# Reading the interface between a nanobody and a BolA/IbaG protein

The target, a BolA/IbaG family iron-sulfur metabolism protein from a Gammaproteobacteria bacterium: MKLSDELKKRLRQQFADAQISVQVQGASAILGVVSKDFDGRSQVQRQQLIYSLIGDLIQTGDLHAVTIQAKTPTEIDGLA

The starting binder, a 122-residue nanobody (VHH): QVQLVESGGGSVQPGGSLRLSCVVSGYISSVKSVGWFRQVPGKGLEWVSGISTSSGSTYYADSVKGRFTISQDNAKNTVYLQMNSLKPEDTAMYYCAALAYFPSRGRLTYYWGKGTQVTVSS

Backbone model:
Amino acid sequence: MKLSDELKKRLRQQFADAQISVQVQGASAILGVVSKDFDGRSQVQRQQLIYSLIGDLIQTGDLHAVTIQAKTPTEIDGLA
Amino acid sequence: QVQLVESGGGSVQPGGSLRLSCVVSGYISSVKSVGWFRQVPGKGLEWVSGISTSSGSTYYADSVKGRFTISQDNAKNTVYLQMNSLKPEDTAMYYCAALAYFPSRGRLTYYWGKGTQVTVSS
């Protein structure tokens, strides 16, 4: 029933083996996804994909401000 | 299943105005709302404005309230974003997006245009 649990559920359904983090404060959210599914996709394409999962929440006003951090495992592993 | 074509972008000086257009085609009866997102250089994608296709209700992000107006012309299947009092921080690629329901998807989801560039510089 919590918005954070619903967001995690939607992200997990799309990105089954991804690392997922969700932080919600009021109508704002920070969504983090680390997934190989982002290979070959630009930052805009990655964020469009994630926004497509939550469009109804934006329409109802449950979410207004969303920050999306979408990376591949390789992009994360490149930090020495 | 839904196609969107944006137009009307360009370059203007601060304080100027532009009107963006988004022509919606395909299965338009499935579209519940049409809106605008933007990507400011070096930033993520930000929701800007939306309009419900059934009720005509309009919604705006706080950063654009009072300066931008969204409207629709149902006879032309077109949604407009009138942008007044433009500021350099409004510089972005603007994307039209339609929120539509198809049973094969199982939820409302966005369909996206290719974007139109707006540049505000002195």

The site is mostly helical, centred on the target's stretch from Val44 to Gln59. The binder's framework residues Phe37, Gln39, Leu45, Trp47, Tyr95 and Trp112 cover target Val44, Gln47, Gln48, Tyr51, Ser52 and Ile58, while its CDR3 loop meets target Ser52, Gly55, Asp56 and Gln59. Numbering is sequential along each chain and follows no antibody scheme.

All structures and effects on binding here are computed, and none is measured. Each step makes replacements in the current lead, the best binder so far.

## S33H + L99W + Y110I

Binder Ser33 hydrogen-bonds to target Gln59, and binder Leu99 packs against Gly55 and Gln59. Binder Tyr110 rests on target Ser52 and Gly55, with a backbone hydrogen bond to Ser52. How does S33H + L99W + Y110I compare with the starting design?

Prediction: It probably underperforms by a wide margin, and no reliable pose emerges. Two larger side chains may crowd target Gln59 while isoleucine covers less helix than tyrosine, but these effects cannot be separated.

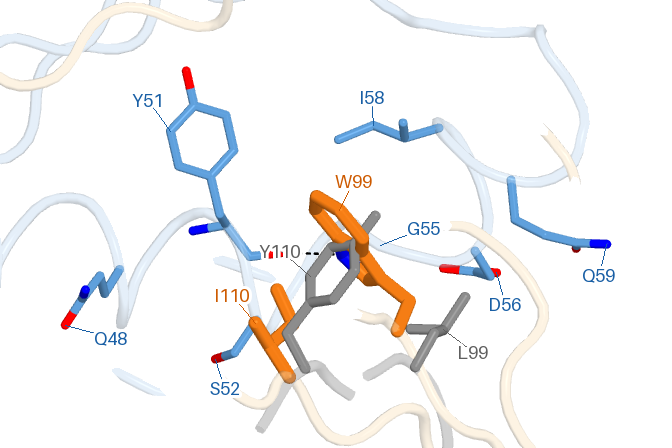
Y110I and L99W near target Ser52, Gly55 and Gln59, with old side chains gray, new ones orange and target residues blue. Dashes in these pictures mark polar contacts in a single prediction; only those that persist from model to model count as bonds in the text.

## F102Y

Binder Phe102, in CDR3, has no lasting contact with the target. Is the nanobody a worse binder after F102Y?

Prediction: No, it is expected to bind better, and F102Y is carried forward. Tyr102 makes no steady contact either, so the interface does not explain the gain. The added hydroxyl may suit the loop's own surroundings.

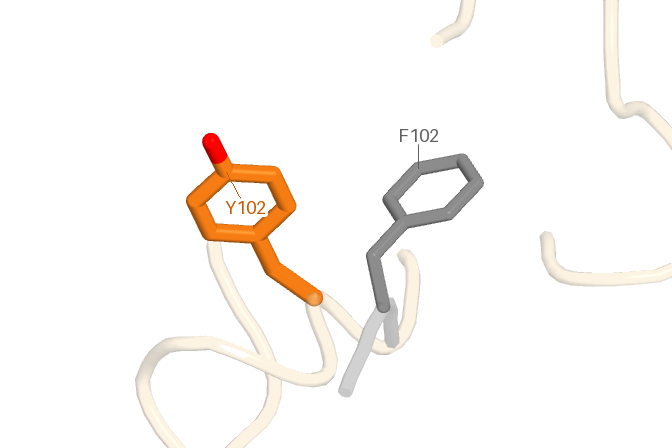
F102Y, with no target residue near enough to be drawn.

## L108G + Y110R

Binder Leu108 lies against target Asp56. In the current lead, Tyr110 covers target Tyr51 as well as Ser52 and Gly55. Is L108G + Y110R a gain, a loss or neutral?

Prediction: A large loss, with no dependable placement on the target. Glycine may loosen the loop, and arginine trades a flat ring for a flexible, charged chain. Either could be responsible.

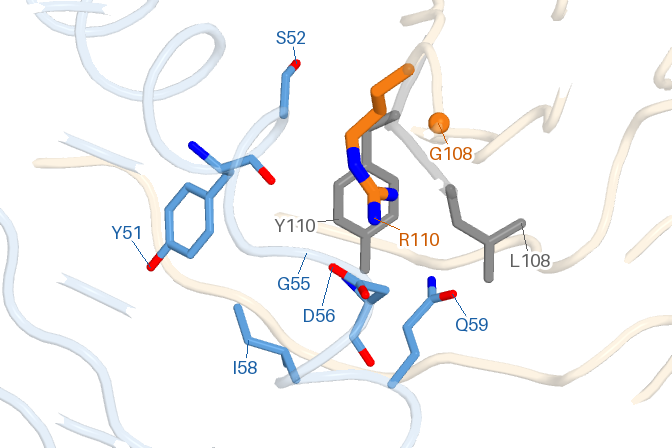
Y110R and L108G beside target Tyr51, Ser52, Gly55 and Asp56.

## Y110P

Binder Tyr110 both packs on the helix and hydrogen-bonds through its backbone to target Ser52. After Y110P, does the nanobody bind more or less avidly?

Prediction: Far less avidly, it seems, and the pose becomes uncertain. Proline lacks both an aromatic ring and a backbone NH, so it probably disturbs packing and backbone geometry together.

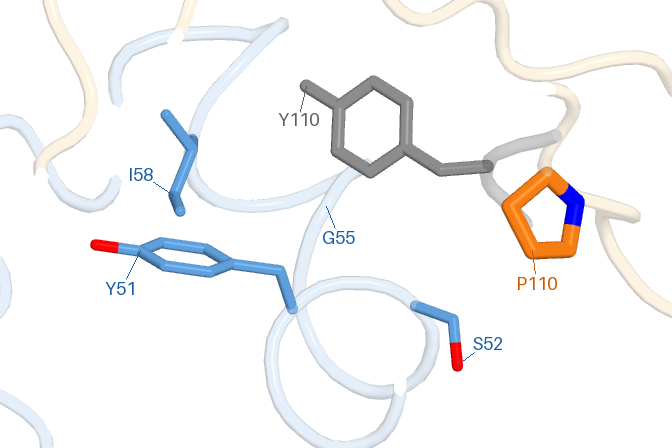
Y110P near target Tyr51, Ser52, Gly55 and Ile58.

## L99P + L108A + Y110A

Binder Leu99, Leu108 and Tyr110 together cover target Tyr51, Ser52, Gly55, Asp56 and Gln59. Does L99P + L108A + Y110A raise binding?

Prediction: It doesn't; modelled binding falls steeply, and no convincing complex forms. All three side chains shrink, plausibly removing much of the surface that CDR3 lays on the helix.

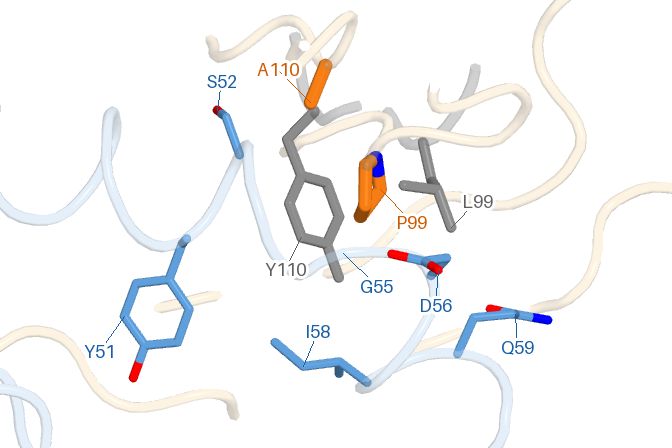
L99P and Y110A near target Tyr51, Gly55 and Gln59, with the variant laid onto the earlier design's pose.

## L99R + T109H + Y110S

Binder Thr109 hydrogen-bonds to the backbone of target Ser52, while Leu99 and Tyr110 both touch target Gly55. How does the L99R + T109H + Y110S variant bind relative to the current lead?

Prediction: It is expected to bind much more weakly, without a settled pose. Glycine leaves a bare patch on a helix, which polar arginine and serine may cover poorly. Histidine may also be unable to mimic threonine's hydroxyl.

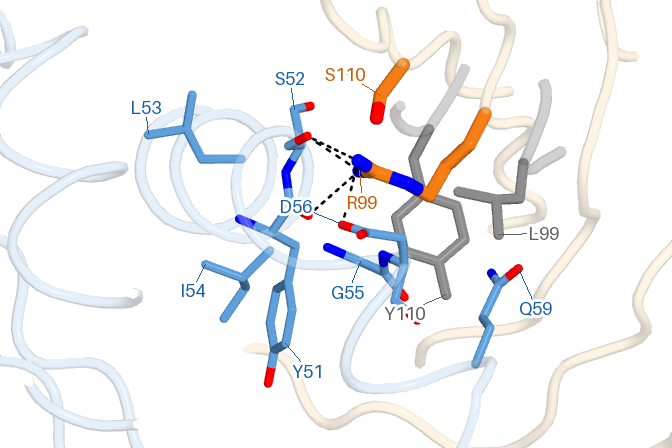
L99R and Y110S along the target stretch from Tyr51 to Gln59.

## L108V

Binder Leu108 packs against target Asp56. How does L108V measure up to the current lead?

Prediction: It probably falls far short, and its position on the target is unresolved. Although still hydrophobic, valine branches right beside the backbone, which may not suit the loop's shape here.

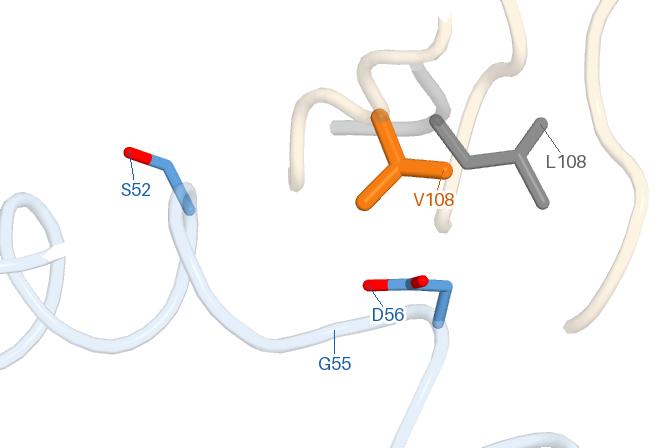
L108V beside target Ser52, Gly55 and Asp56.

## L99P + T109S

Binder Leu99 touches target Gly55 and Gln59, and Thr109 bonds to the backbone of target Ser52. Is the nanobody a worse binder after L99P + T109S?

Prediction: Yes, much worse in the model, with no trustworthy pose. Serine retains a hydroxyl, which makes proline's backbone constraint the likelier culprit, though neither replacement is tested alone.

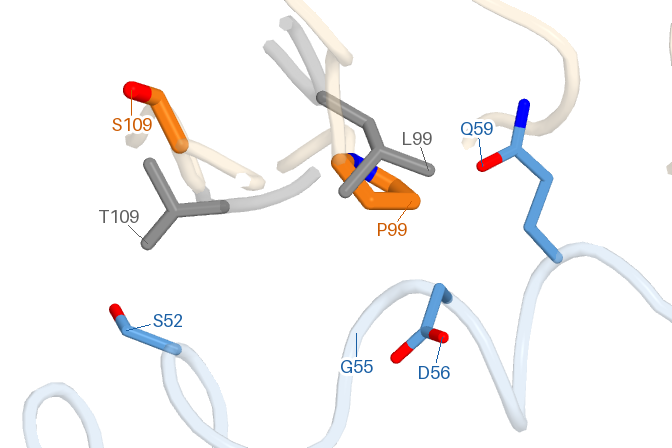
L99P and T109S near target Ser52, Gly55, Asp56 and Gln59.

## K32Q + L99S + Y110F

Binder Lys32, in CDR1, grazes target Gln59. Leu99 packs on Gly55 and Gln59, and Tyr110 on target Tyr51, Ser52 and Gly55. Is K32Q + L99S + Y110F a gain, a loss or neutral?

Prediction: A loss, though the complex holds together. Binder Gln32 has no steady contact, and Ser99 only brushes target Asp56 and Gln59. Phe110 packs on target Ser52, Gly55 and Gln59 but gives up Tyr51 and the backbone hydrogen bond. Binder Tyr59 newly meets target Gly61. The ring may preserve the docking while the thinner CDR3 contacts weaken it.

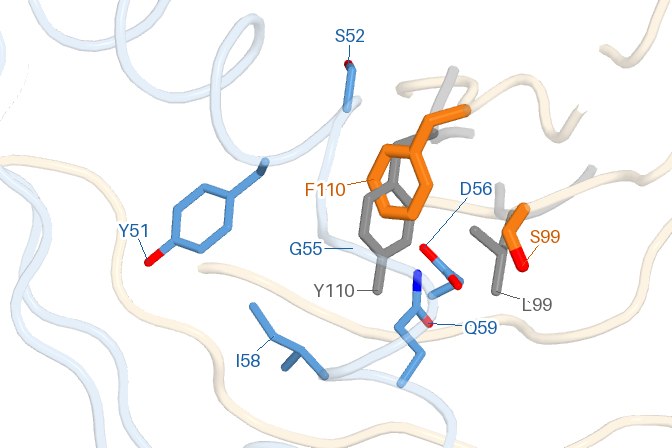
Y110F and L99S beside target Tyr51, Ser52, Gly55, Asp56 and Gln59.

## L99T + Y110K

Binder Leu99 and Tyr110 share the surface around target Gly55. After L99T + Y110K, does the nanobody bind more or less avidly?

Prediction: Much less avidly, it seems, and no clear pose is found. A short polar residue and a charged one probably make a poor cover for this uncharged patch.

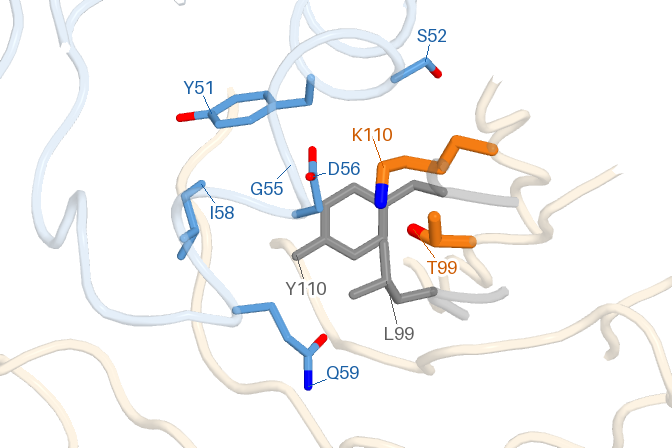
Y110K and L99T near target Tyr51, Gly55 and Gln59.

## K32Y + S52Q + Y110F

Binder Lys32 skims target Gln59, and the binder's own Ser52, in CDR2, has no steady contact. Tyr110 sits on target Tyr51, Ser52 and Gly55. Does K32Y + S52Q + Y110F raise binding?

Prediction: It doesn't; computed binding drops sharply, and the docking is indeterminate. Phe110 is compatible with a pose in the K32Q + L99S + Y110F variant, so the other two replacements may contribute here.

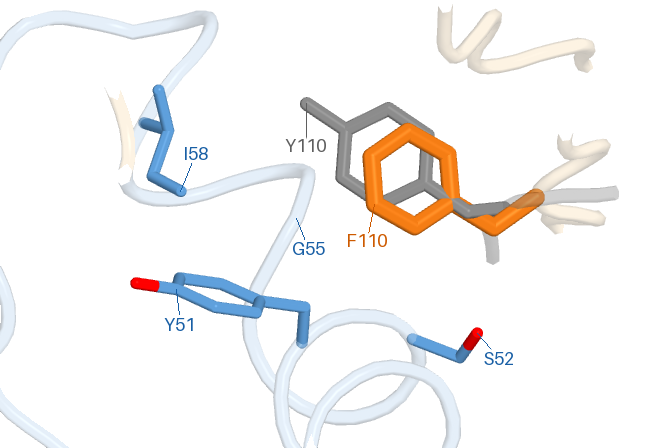
Y110F beside target Tyr51, Ser52, Gly55 and Ile58.

## Y110R

Binder Tyr110 spans target Tyr51, Ser52 and Gly55. How does the variant with Y110R alone bind relative to the current lead?

Prediction: Far more weakly in the model, with no credible pose. This replacement is therefore damaging even without L108G. Arginine is long enough, but it probably cannot reproduce the ring's fit, and none of these three target residues offers an opposite charge.

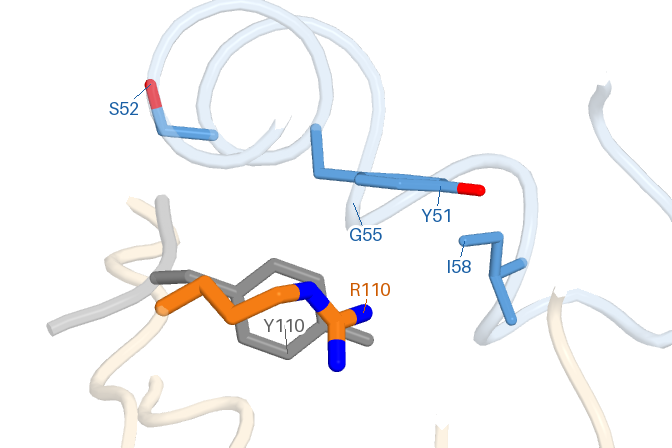
Y110R near target Tyr51, Ser52, Gly55 and Ile58.

## L108W

Binder Leu108 rests on target Asp56. How does L108W compare with the current lead?

Prediction: It probably does far worse, and the model cannot place it with confidence. Tryptophan may be too bulky. Taken with L108V, this suggests that shape matters more here than hydrophobicity.

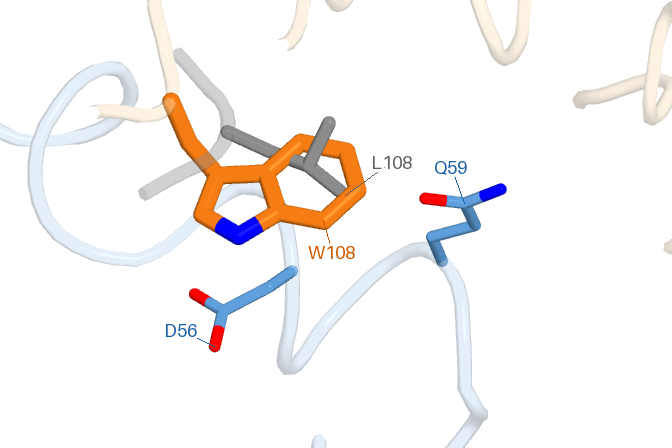
L108W near target Asp56 and Gln59.

## S33L + L108K + Y110L

In the current lead, binder Ser33 only grazes target Gln59. Leu108 meets Asp56, and Tyr110 covers target Tyr51, Ser52 and Gly55. Is the nanobody a worse binder after S33L + L108K + Y110L?

Prediction: Yes, it is expected to bind far worse. Binder Leu33 packs on target Gln59, while Leu99 loses that contact. Lys108 forms a salt bridge with Asp56 but approaches the like-charged target Arg10. Leu110 touches only target Ser52, without the hydrogen bond. The new salt bridge apparently cannot make up for the repulsion and lost packing.

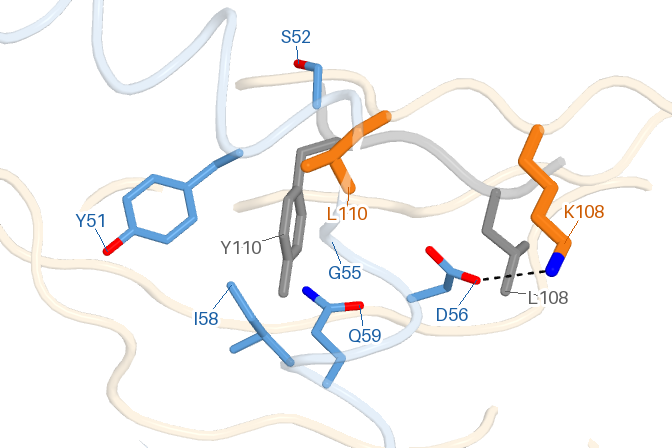
Y110L and L108K beside target Ser52, Gly55 and Asp56.

## R107Y

Binder Arg107 lightly touches target Gln13 and Leu53. Is R107Y a gain, a loss or neutral?

Prediction: A loss. Tyr107 finds no steady contact. Arginine's reach or charge may help at this edge of the site, although such faint contacts explain little.

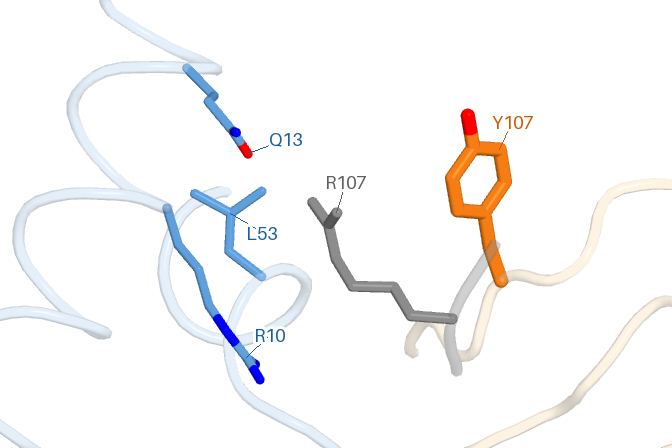
R107Y near target Arg10, Gln13 and Leu53.

## K32Q + L108P

Binder Lys32 brushes target Gln59, and Leu108 packs on Asp56. After K32Q + L108P, does the nanobody bind more or less avidly?

Prediction: More avidly, it seems, and both replacements join the current lead. Gln32 still grazes target Gln59, Pro108 lightly touches target Ser52 and Asp56, and binder Arg107 now packs on Arg10. Proline may hold the loop in a favorable shape, but the credit cannot be divided between the two replacements.

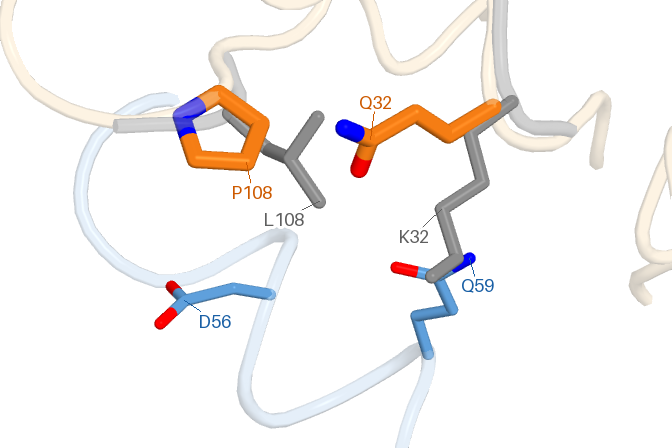
L108P and K32Q beside target Asp56 and Gln59.

## Y59F + P108A + Y110V

Binder Tyr59, in CDR2, has no steady contact. Pro108 skims target Ser52 and Asp56, and Tyr110 covers target Tyr51, Ser52 and Gly55. Does Y59F + P108A + Y110V raise binding?

Prediction: It doesn't; modelled binding is much lower, with no well-defined pose. Losing the ring at 110 is a likely cause, and alanine may also relax the loop.

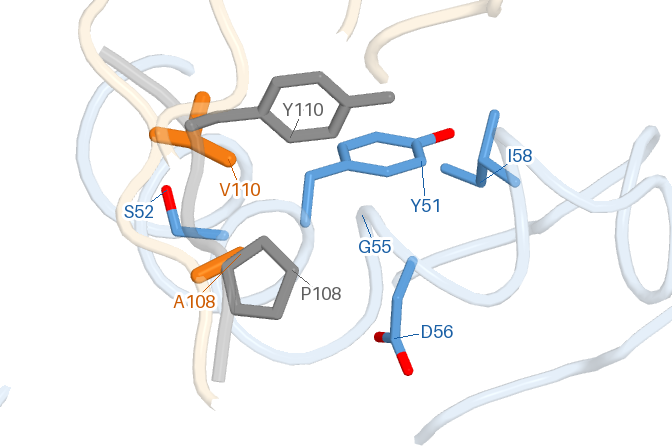
Y110V and P108A near target Tyr51, Ser52, Gly55 and Asp56, with the variant laid onto the earlier design's pose.

## I28T + Y59N + P103Y

Binder Ile28 in CDR1, Tyr59 in CDR2 and Pro103 in CDR3 all lack lasting contact with the target. How does the I28T + Y59N + P103Y variant bind relative to the current lead?

Prediction: It is expected to bind more tightly, and all three replacements are kept. None of the new residues makes a steady contact, so any benefit is probably indirect, perhaps through loop shape.

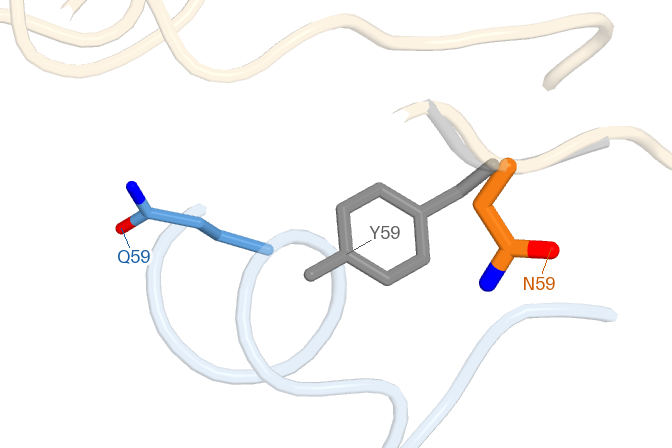
Y59N in the binder, shown with target Gln59.

## What this target wants from a binder

The best design carries I28T + K32Q + Y59N + F102Y + P103Y + L108P and is predicted to bind far better than the start, with a confidently modelled interface.

Its sequence: QVQLVESGGGSVQPGGSLRLSCVVSGYTSSVQSVGWFRQVPGKGLEWVSGISTSSGSTNYADSVKGRFTISQDNAKNTVYLQMNSLKPEDTAMYYCAALAYYYSRGRPTYYWGKGTQVTVSS

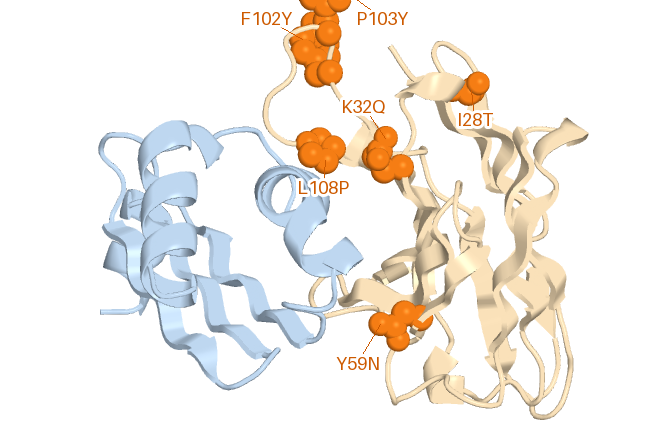
The whole final complex, with the target pale blue, the binder pale orange and side chains that differ from the start as orange spheres.

The predictions favor a broad, largely uncharged cover for the target's helical face. The binder's framework, never varied here, supplies much of it. Gln39 and Tyr95 meet target Val44, Leu45 meets Gln47, Gln48 and Tyr51, Phe37 meets Tyr51 and Ile58, and Trp47 meets Ile58 and His64. Binder Trp112 packs on Gln48 and Tyr51 and hydrogen-bonds to target Ser52.

In CDR3, the predictions favor tyrosine at 110, lying over target Tyr51, Ser52 and Gly55; every variant without it fares worse. Binder Leu99 on target Gly55 and Gln59, and Thr109 with its hydrogen bond to target Ser52, also look worth keeping, though neither is replaced alone. Position 108 accepts leucine or proline against target Asp56. Arginine is preferred to tyrosine at 107, where it ultimately forms a salt bridge with target Glu6 and packs on Asp56 and, despite their like charge, Arg10.

The predictions argue against proline or arginine at binder position 110, valine or tryptophan at 108, and changing several of the loop's packing residues at once. The modelled gains come from leaving the central contacts intact while adjusting residues at or beyond the edge of the interface.